# Nanobody designs against a Lentzea glycosyl hydrolase

The target was glycosyl hydrolase family 20, domain 2, from Lentzea.

Target sequence: MAVRRHDKEPRRRTGQFLLCKGMDIRTIGNAGEAAKLLRRHVHEETGIVLGNSPDGVVMVTHEPAMRGLGEDGYALLVSPNAIMLRAATPAGLLHGVEQLRRLLSPGGRVPAVDLTHLTAPAVAPAWM

Starting nanobody, numbered sequentially: EVQLVESGGGLVQAGGSLRLSCVASGITISNSFLAWYRQPPGNERDWVATIYGDDTDYADSVKGRFTVSRDNAKNTLYLQMNSLEPEDTATYYCWDNWNKIWGQGTLVTVSS

Co-folded model of the target and the binder:
Amino acid sequence: MAVRRHDKEPRRRTGQFLLCKGMDIRTIGNAGEAAKLLRRHVHEETGIVLGNSPDGVVMVTHEPAMRGLGEDGYALLVSPNAIMLRAATPAGLLHGVEQLRRLLSPGGRVPAVDLTHLTAPAVAPAWM
Amino acid sequence: EVQLVESGGGLVQAGGSLRLSCVASGITISNSFLAWYRQPPGNERDWVATIYGDDTDYADSVKGRFTVSRDNAKNTLYLQMNSLEPEDTATYYCWDNWNKIWGQGTLVTVSS
Repeated sequence: MAVRRHDKEPRRRTGQFLLCKGMDIRTIGNAGEAAKLLRRHVHEETGIVLGNSPDGVVMVTHEPAMRGLGEDGYALLVSPNAIMLRAATPAGLLHGVEQLRRLLSPGGRVPAVDLTHLTAPAVAPAWM
Repeated sequence: EVQLVESGGGLVQAGGSLRLSCVASGITISNSFLAWYRQPPGNERDWVATIYGDDTDYADSVKGRFTVSRDNAKNTLYLQMNSLEPEDTATYYCWDNWNKIWGQGTLVTVSS
């Protein structure tokens, strides 16, 4: 089975990801609400309807092991070839989706970024 | 209120140069995410150039010929267009990505 990743994918060295018709969101873990919101934002801002596929280059990952991000934190990496949003919680994913909407430009352009948004852990009661 | 006003468009011969201006009000341009788009007659708007913080990026069709810049003292975004071709004929728009606001546009016509 041939892997075609090097044949038809545009290679941008200019620091932007371009959302195109026919692209899909890939979800991992409890990421369904975040993916739904992302699809809506992309459609509202660009007219592009993103689908769903395990091979999607727009990846939304609920990753509880990312302990350092805090409850509402997220990591957002945009390269010319992929968008990767990761958070330890569904709430963190939703915050990341809102940041991605802010970065989104007409025509489906997103600047390449490597953002980590940390939140303070929940403040413990004054037991301490 | 955020407003963007473009100027500097006009008729120019192929091979010529033109500088477009986009004067911003209601925002501080130094902490901005701004872009130029253009709409050729009868076509959709196409991306031309972006300035995001200190980073700039260009569509392949204008790379090496166009330069985006800003003057923080005048709160103005510029597009320097050199080596103009008839295919550059379009209405040019300034876009503020943070506020999701377009300017009114300025027409550039490049004749052969």

All structures and binding outcomes here were computed, not measured.

## 1. F33A+D57N

In the starting binder, F33 of CDR1 rested against target L103 and P111, and D57 of CDR2 hydrogen-bonded to target Q16. My guess from the modelling is that F33A+D57N greatly weakened binding. The variant could not be placed reliably on the target. Removing the ring probably cost hydrophobic contact, though neither replacement was tested alone.

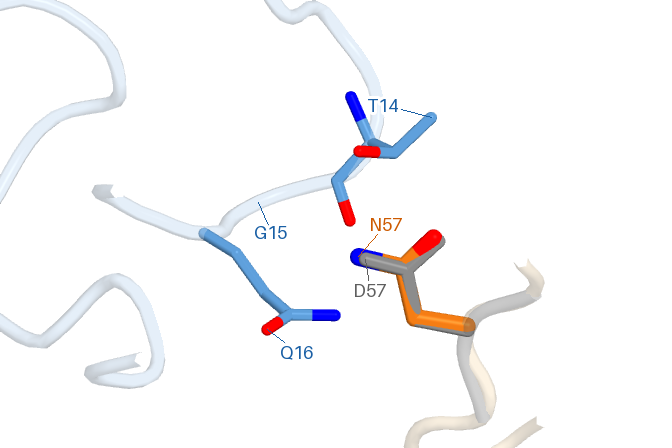
D57N, laid onto the parent's pose near target T14, G15 and Q16, with the old side chain gray, the new one orange and target residues blue. Throughout, dashed lines are the polar contacts of just the one model drawn; the text goes by what most predictions agree on, which may be fewer bonds.

## 2. W98E

The binder's W98, in CDR3, lay against target R102 and L103. W98E was predicted to render the binder far less potent than the parent, and no dependable pose emerged. Glutamate could in principle pair with arginine, but it apparently could not substitute for a broad aromatic face.

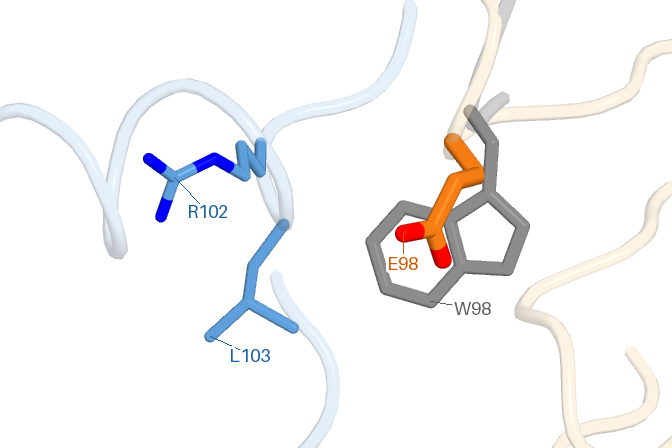
W98E beside target R102 and L103.

## 3. T28N+Y52F

The binder's T28, in CDR1, had no lasting target contact, while Y52 in CDR2 touched target P111 and V113. T28N+Y52F appeared beneficial to predicted binding, and this design became the parent.

The pose shifted, and F52 kept both contacts while also reaching target P10 and R12. N28 remained uninvolved. Dropping the hydroxyl may have suited the nonpolar proline and valine, but the two replacements were not separated.

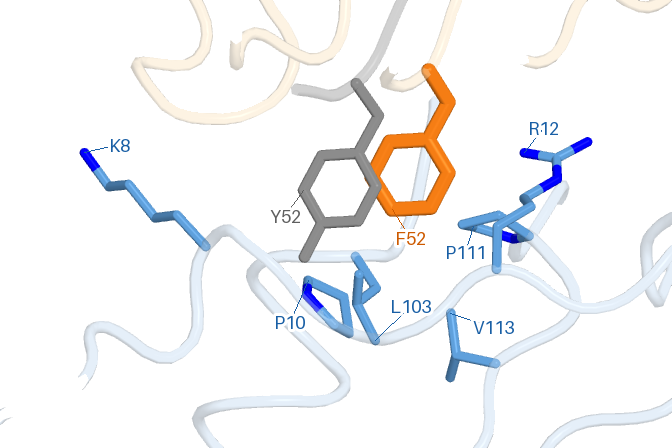
Y52F among target K8, P10, R12, L103, P111 and V113.

## 4. F33A+D57E

The parent's F33 covered target L103 and P111, and its D57 hydrogen-bonded to target Q16. F33A+D57E was predicted to weaken binding severely, leaving the pose uncertain. Keeping a negative charge at binder position 57 did not rescue the pair. The alanine shared with design 1 was a likely cause, although the longer glutamate could also have fitted poorly.

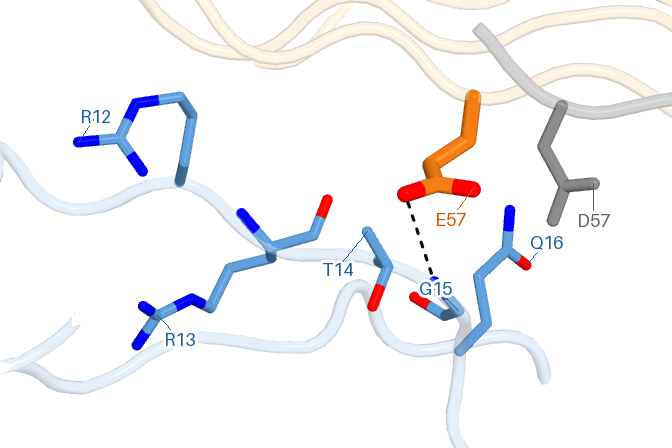
D57E beside the target stretch from R12 to Q16.

## 5. W98E

W98E was tried again, now on the parent carrying N28 and F52, where the tryptophan still met target R102 and L103. The prediction was a much less potent binder, again without a credible pose. The repeat suggested that a small, charged side chain was a poor match for this patch in either background.

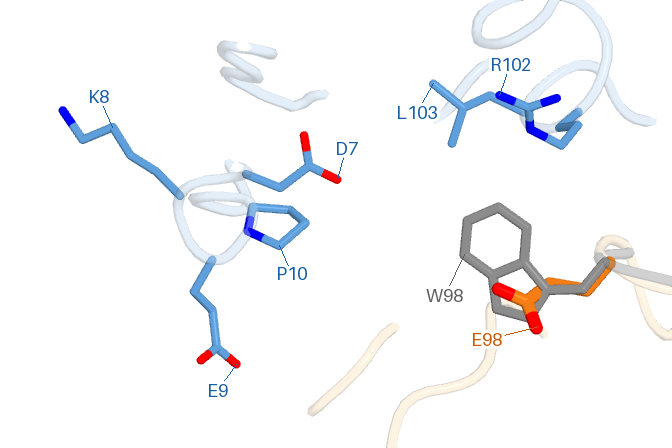
W98E with target D7 to P10, R102 and L103.

## 6. F33Q+N97L

The binder's F33 contacted target L103 and P111. N97, in CDR3, hydrogen-bonded to the backbone of target R102, L103 and L104, and both touched and hydrogen-bonded to S105. F33Q+N97L appeared highly detrimental to computed binding.

No convincing complex formed. The pair put a polar amide against a hydrophobic patch and a hydrocarbon against polar backbone groups, and either mismatch might have been enough.

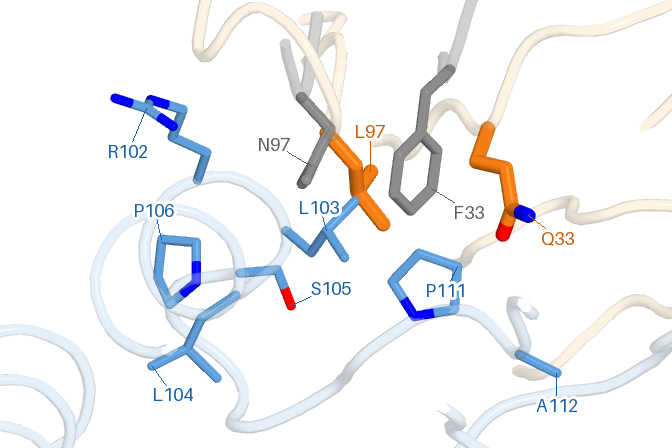
N97L and F33Q near target R102 to P106, P111 and A112.

## 7. D57V+K100R

The binder's D57 hydrogen-bonded to target Q16, and K100 in CDR3 hydrogen-bonded to the backbone of target R101, R102 and L104. Going by the prediction, my guess is that D57V+K100R weakened binding sharply.

V57 touched target G15 and Q16 but could not make the hydrogen bond. R100 formed a salt bridge with target E45 and kept the bonds to R101 and L104, but lost the one to R102. The binder's N97 also lost its bond to the target's L103 backbone. The salt bridge seemingly did not repay these losses, though the blame could not be divided between the replacements.

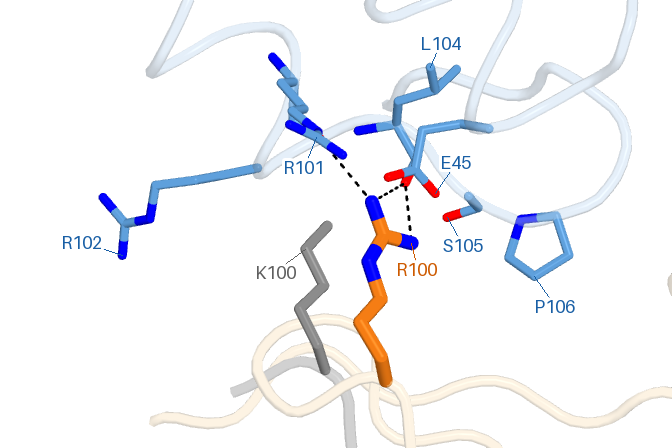
K100R with target E45, R101, R102 and L104 to P106.

## 8. N99Y

The binder's N99, in CDR3, made no persistent contact with the target. N99Y was predicted to leave the binder far less potent than the parent, with no trustworthy pose. The contacts did not explain this. A bulky ring may have crowded the interface or altered the loop that presents the binder's N97, W98 and K100.

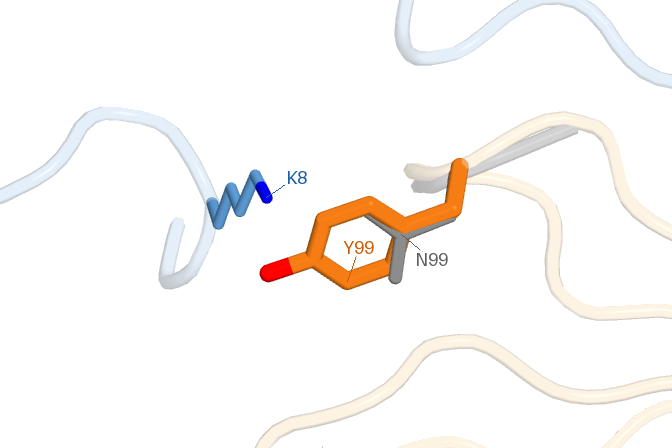
N99Y, laid onto the parent's pose, near target K8.

## 9. D55S

In the parent, D55 of CDR2 lay against target R12 and formed a salt bridge with it. D55S appeared to benefit modelled binding and was carried forward.

S55 still touched R12, without the salt bridge, so the contacts alone did not account for the gain. Exposed charge pairs often contribute little because both partners must shed water, and a small neutral residue may have sat more easily here.

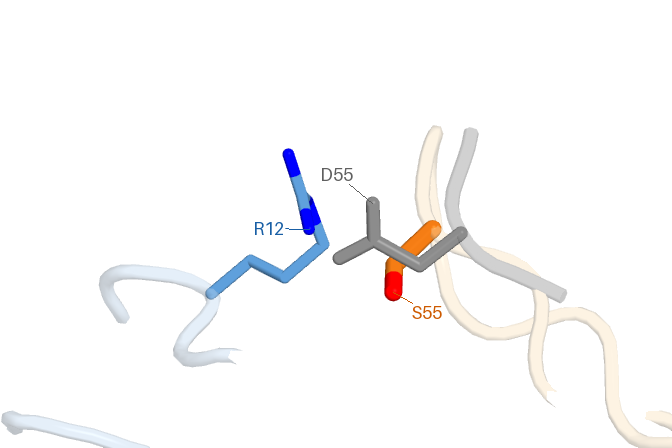
D55S next to target R12.

## 10. W95V

The binder's W95, at the start of CDR3, rested on target P106. W95V was expected to weaken binding greatly, and the model found no reliable placement. Proline rings stack well on aromatic faces. Valine, though hydrophobic, was probably too small to provide that platform or to support the loop.

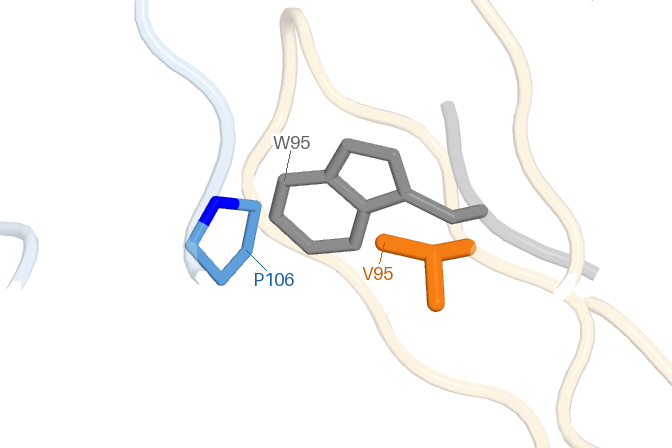
W95V beside target P106.

## 11. F33N+F52W

These binder rings shared a patch, with F33 on target L103 and P111 and F52 on target P111 and V113. In the prediction, F33N+F52W rendered the binder much less potent, and its pose was unresolved. Asparagine removed nonpolar surface while tryptophan added bulk next door. Either could have disturbed the fit around target P111.

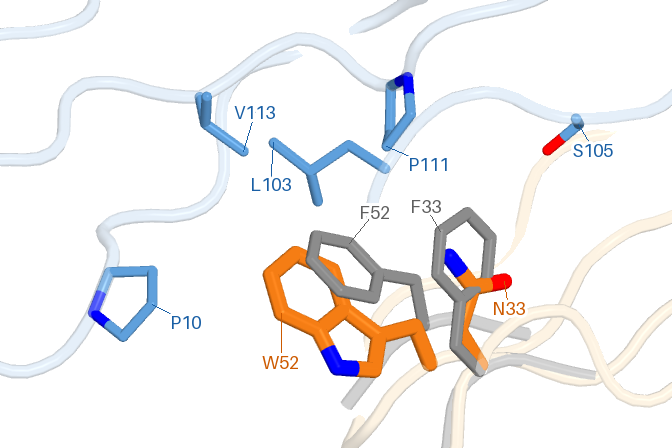
F52W and F33N, laid onto the parent's pose, with target P10, L103, S105, P111 and V113.

## 12. N97H

The binder's N97 hydrogen-bonded to the backbone of target R102, L103 and L104, and to S105, which it also touched. N97H appeared very detrimental to predicted binding and gave no firm pose. Histidine can form hydrogen bonds too, so polarity alone seemed insufficient. The compact shape of the asparagine amide probably mattered as well.

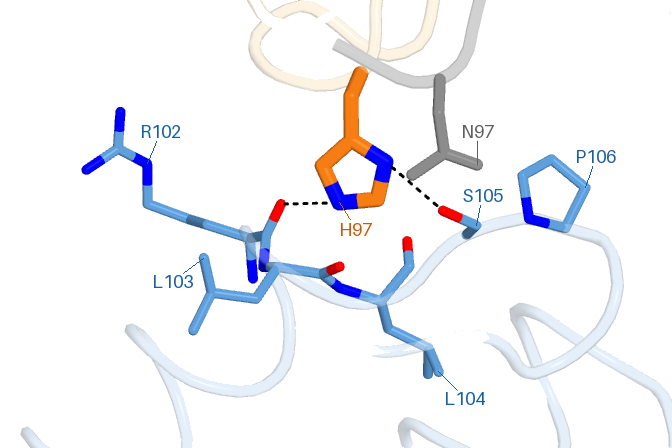
N97H against target R102 to P106.

## 13. W98F

The binder's W98 lay on target R102 and L103. My reading of the prediction is that W98F strengthened binding, and this design became the parent.

The pose shifted, with F98 against target R102 and W127. The binder gained contacts from N31 to target A126, from Y37 to target V3 and from E44 to target A2. Its Y37 lost a hydrogen bond to the target's P106 backbone, and its W47 and D57 let go of target Q16. Unlike glutamate, phenylalanine preserved an aromatic face, and its smaller size may have let the binder settle against both ends of the target chain.

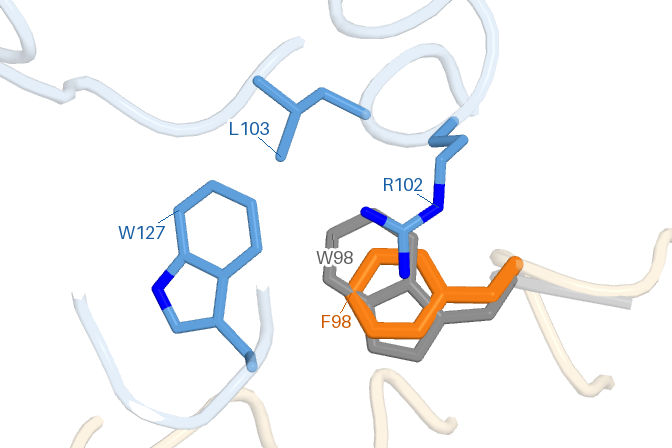
W98F with target R102, L103 and W127, the old binder laid onto the new pose.

## 14. F33N

The parent's F33 still sat against target L103 and P111. F33N on its own was predicted to render the binder far less potent.

N33 only grazed those residues. The binder also lost contacts from N31 to target A126, from Y37 to target P106 and from K100 to target R101. Hydrogen bonds returned from its D57 to target Q16 and from its N97 to the target's L103 backbone, but apparently did not compensate. This design isolated position 33 and suggested that losing the ring could have sufficed in the earlier pairs too.

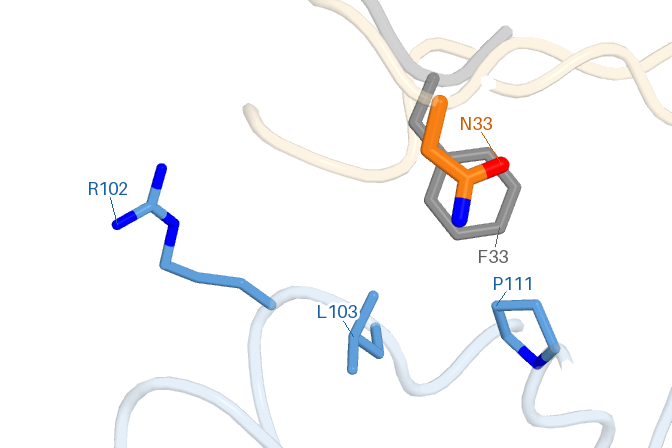
F33N near target R102, L103 and P111.

## 15. Y58D

The binder's Y58, in CDR2, hydrogen-bonded to target R13 through its own backbone. Y58D appeared inconsequential for predicted binding, and the parent was retained.

D58 made the same bond, while the binder's K100 lost some contact with target R101. A main-chain bond needs no particular side chain, which probably explained the tolerance.

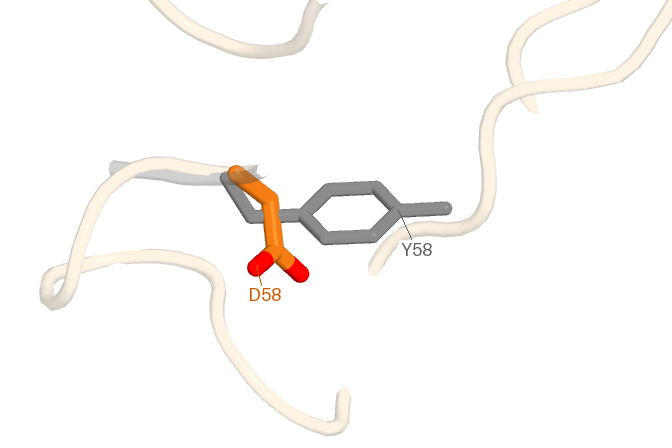
Y58D, with no target residue close enough to be drawn.

## 16. N97M

In this parent, N97 hydrogen-bonded to the backbone of target R102 and L104. N97M was computed to weaken binding drastically, and no reliable pose was found. Methionine is flexible but cannot donate a side-chain hydrogen bond. Together with leucine and histidine, it pointed to a need for both the size and the bonding pattern of asparagine.

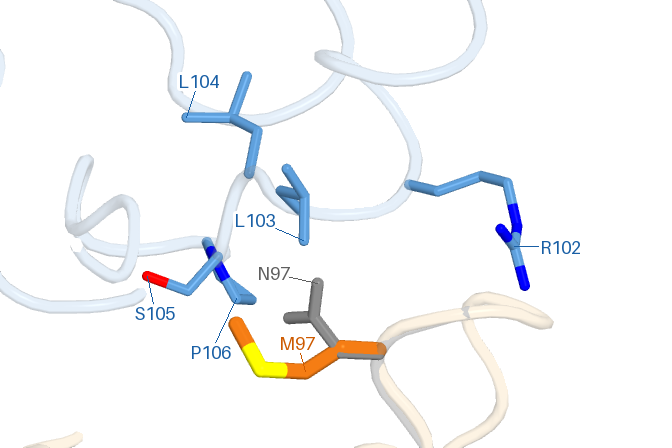
N97M, laid onto the parent's pose, with target R102 to P106.

## The best design

Design 13 was the best overall, carrying T28N+Y52F+D55S+W98F. It was predicted to bind far better than the starting nanobody, with a confidently modelled interface.

Final sequence: EVQLVESGGGLVQAGGSLRLSCVASGINISNSFLAWYRQPPGNERDWVATIFGDSTDYADSVKGRFTVSRDNAKNTLYLQMNSLEPEDTATYYCWDNFNKIWGQGTLVTVSS

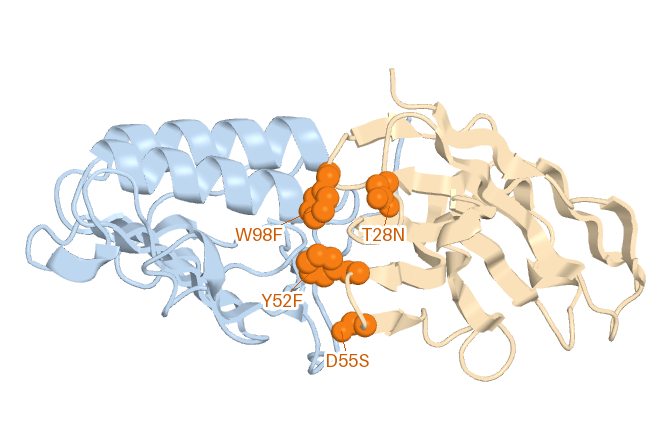
The whole final complex, with the target pale blue, the binder pale orange and the side chains that differ from the start as orange spheres.

## What the target wants from a binder

The predictions favored aromatic side chains around target R102 to P111: binder F33 and F52 on L103 and P111, W95 on P106, and F98 on R102 and W127. Phenylalanine outperformed tryptophan at binder position 98, while its advantage at 52 was seen only alongside T28N.

They also favored polar groups that fit the target backbone where its helix gives way to a loop. Binder N97 bonded to R102 and L104, and no replacement tried there was tolerated. Binder K100 bonded to R101 and L104 and formed a salt bridge with target E45, though it was never varied alone.

At the edges, serine was preferred to aspartate at binder position 55, and position 58 accepted aspartate. In the final model, binder E44 and D46 paired with target R4, binder D57 and D60 paired with target R13, and binder Y37 and W102 met target V3 and P106. None of these was tested individually.

The predictions argued against small or polar residues at binder position 33, valine at 95, glutamate at 98, tyrosine at 99, and any trade of the N97 amide for a larger or hydrophobic group.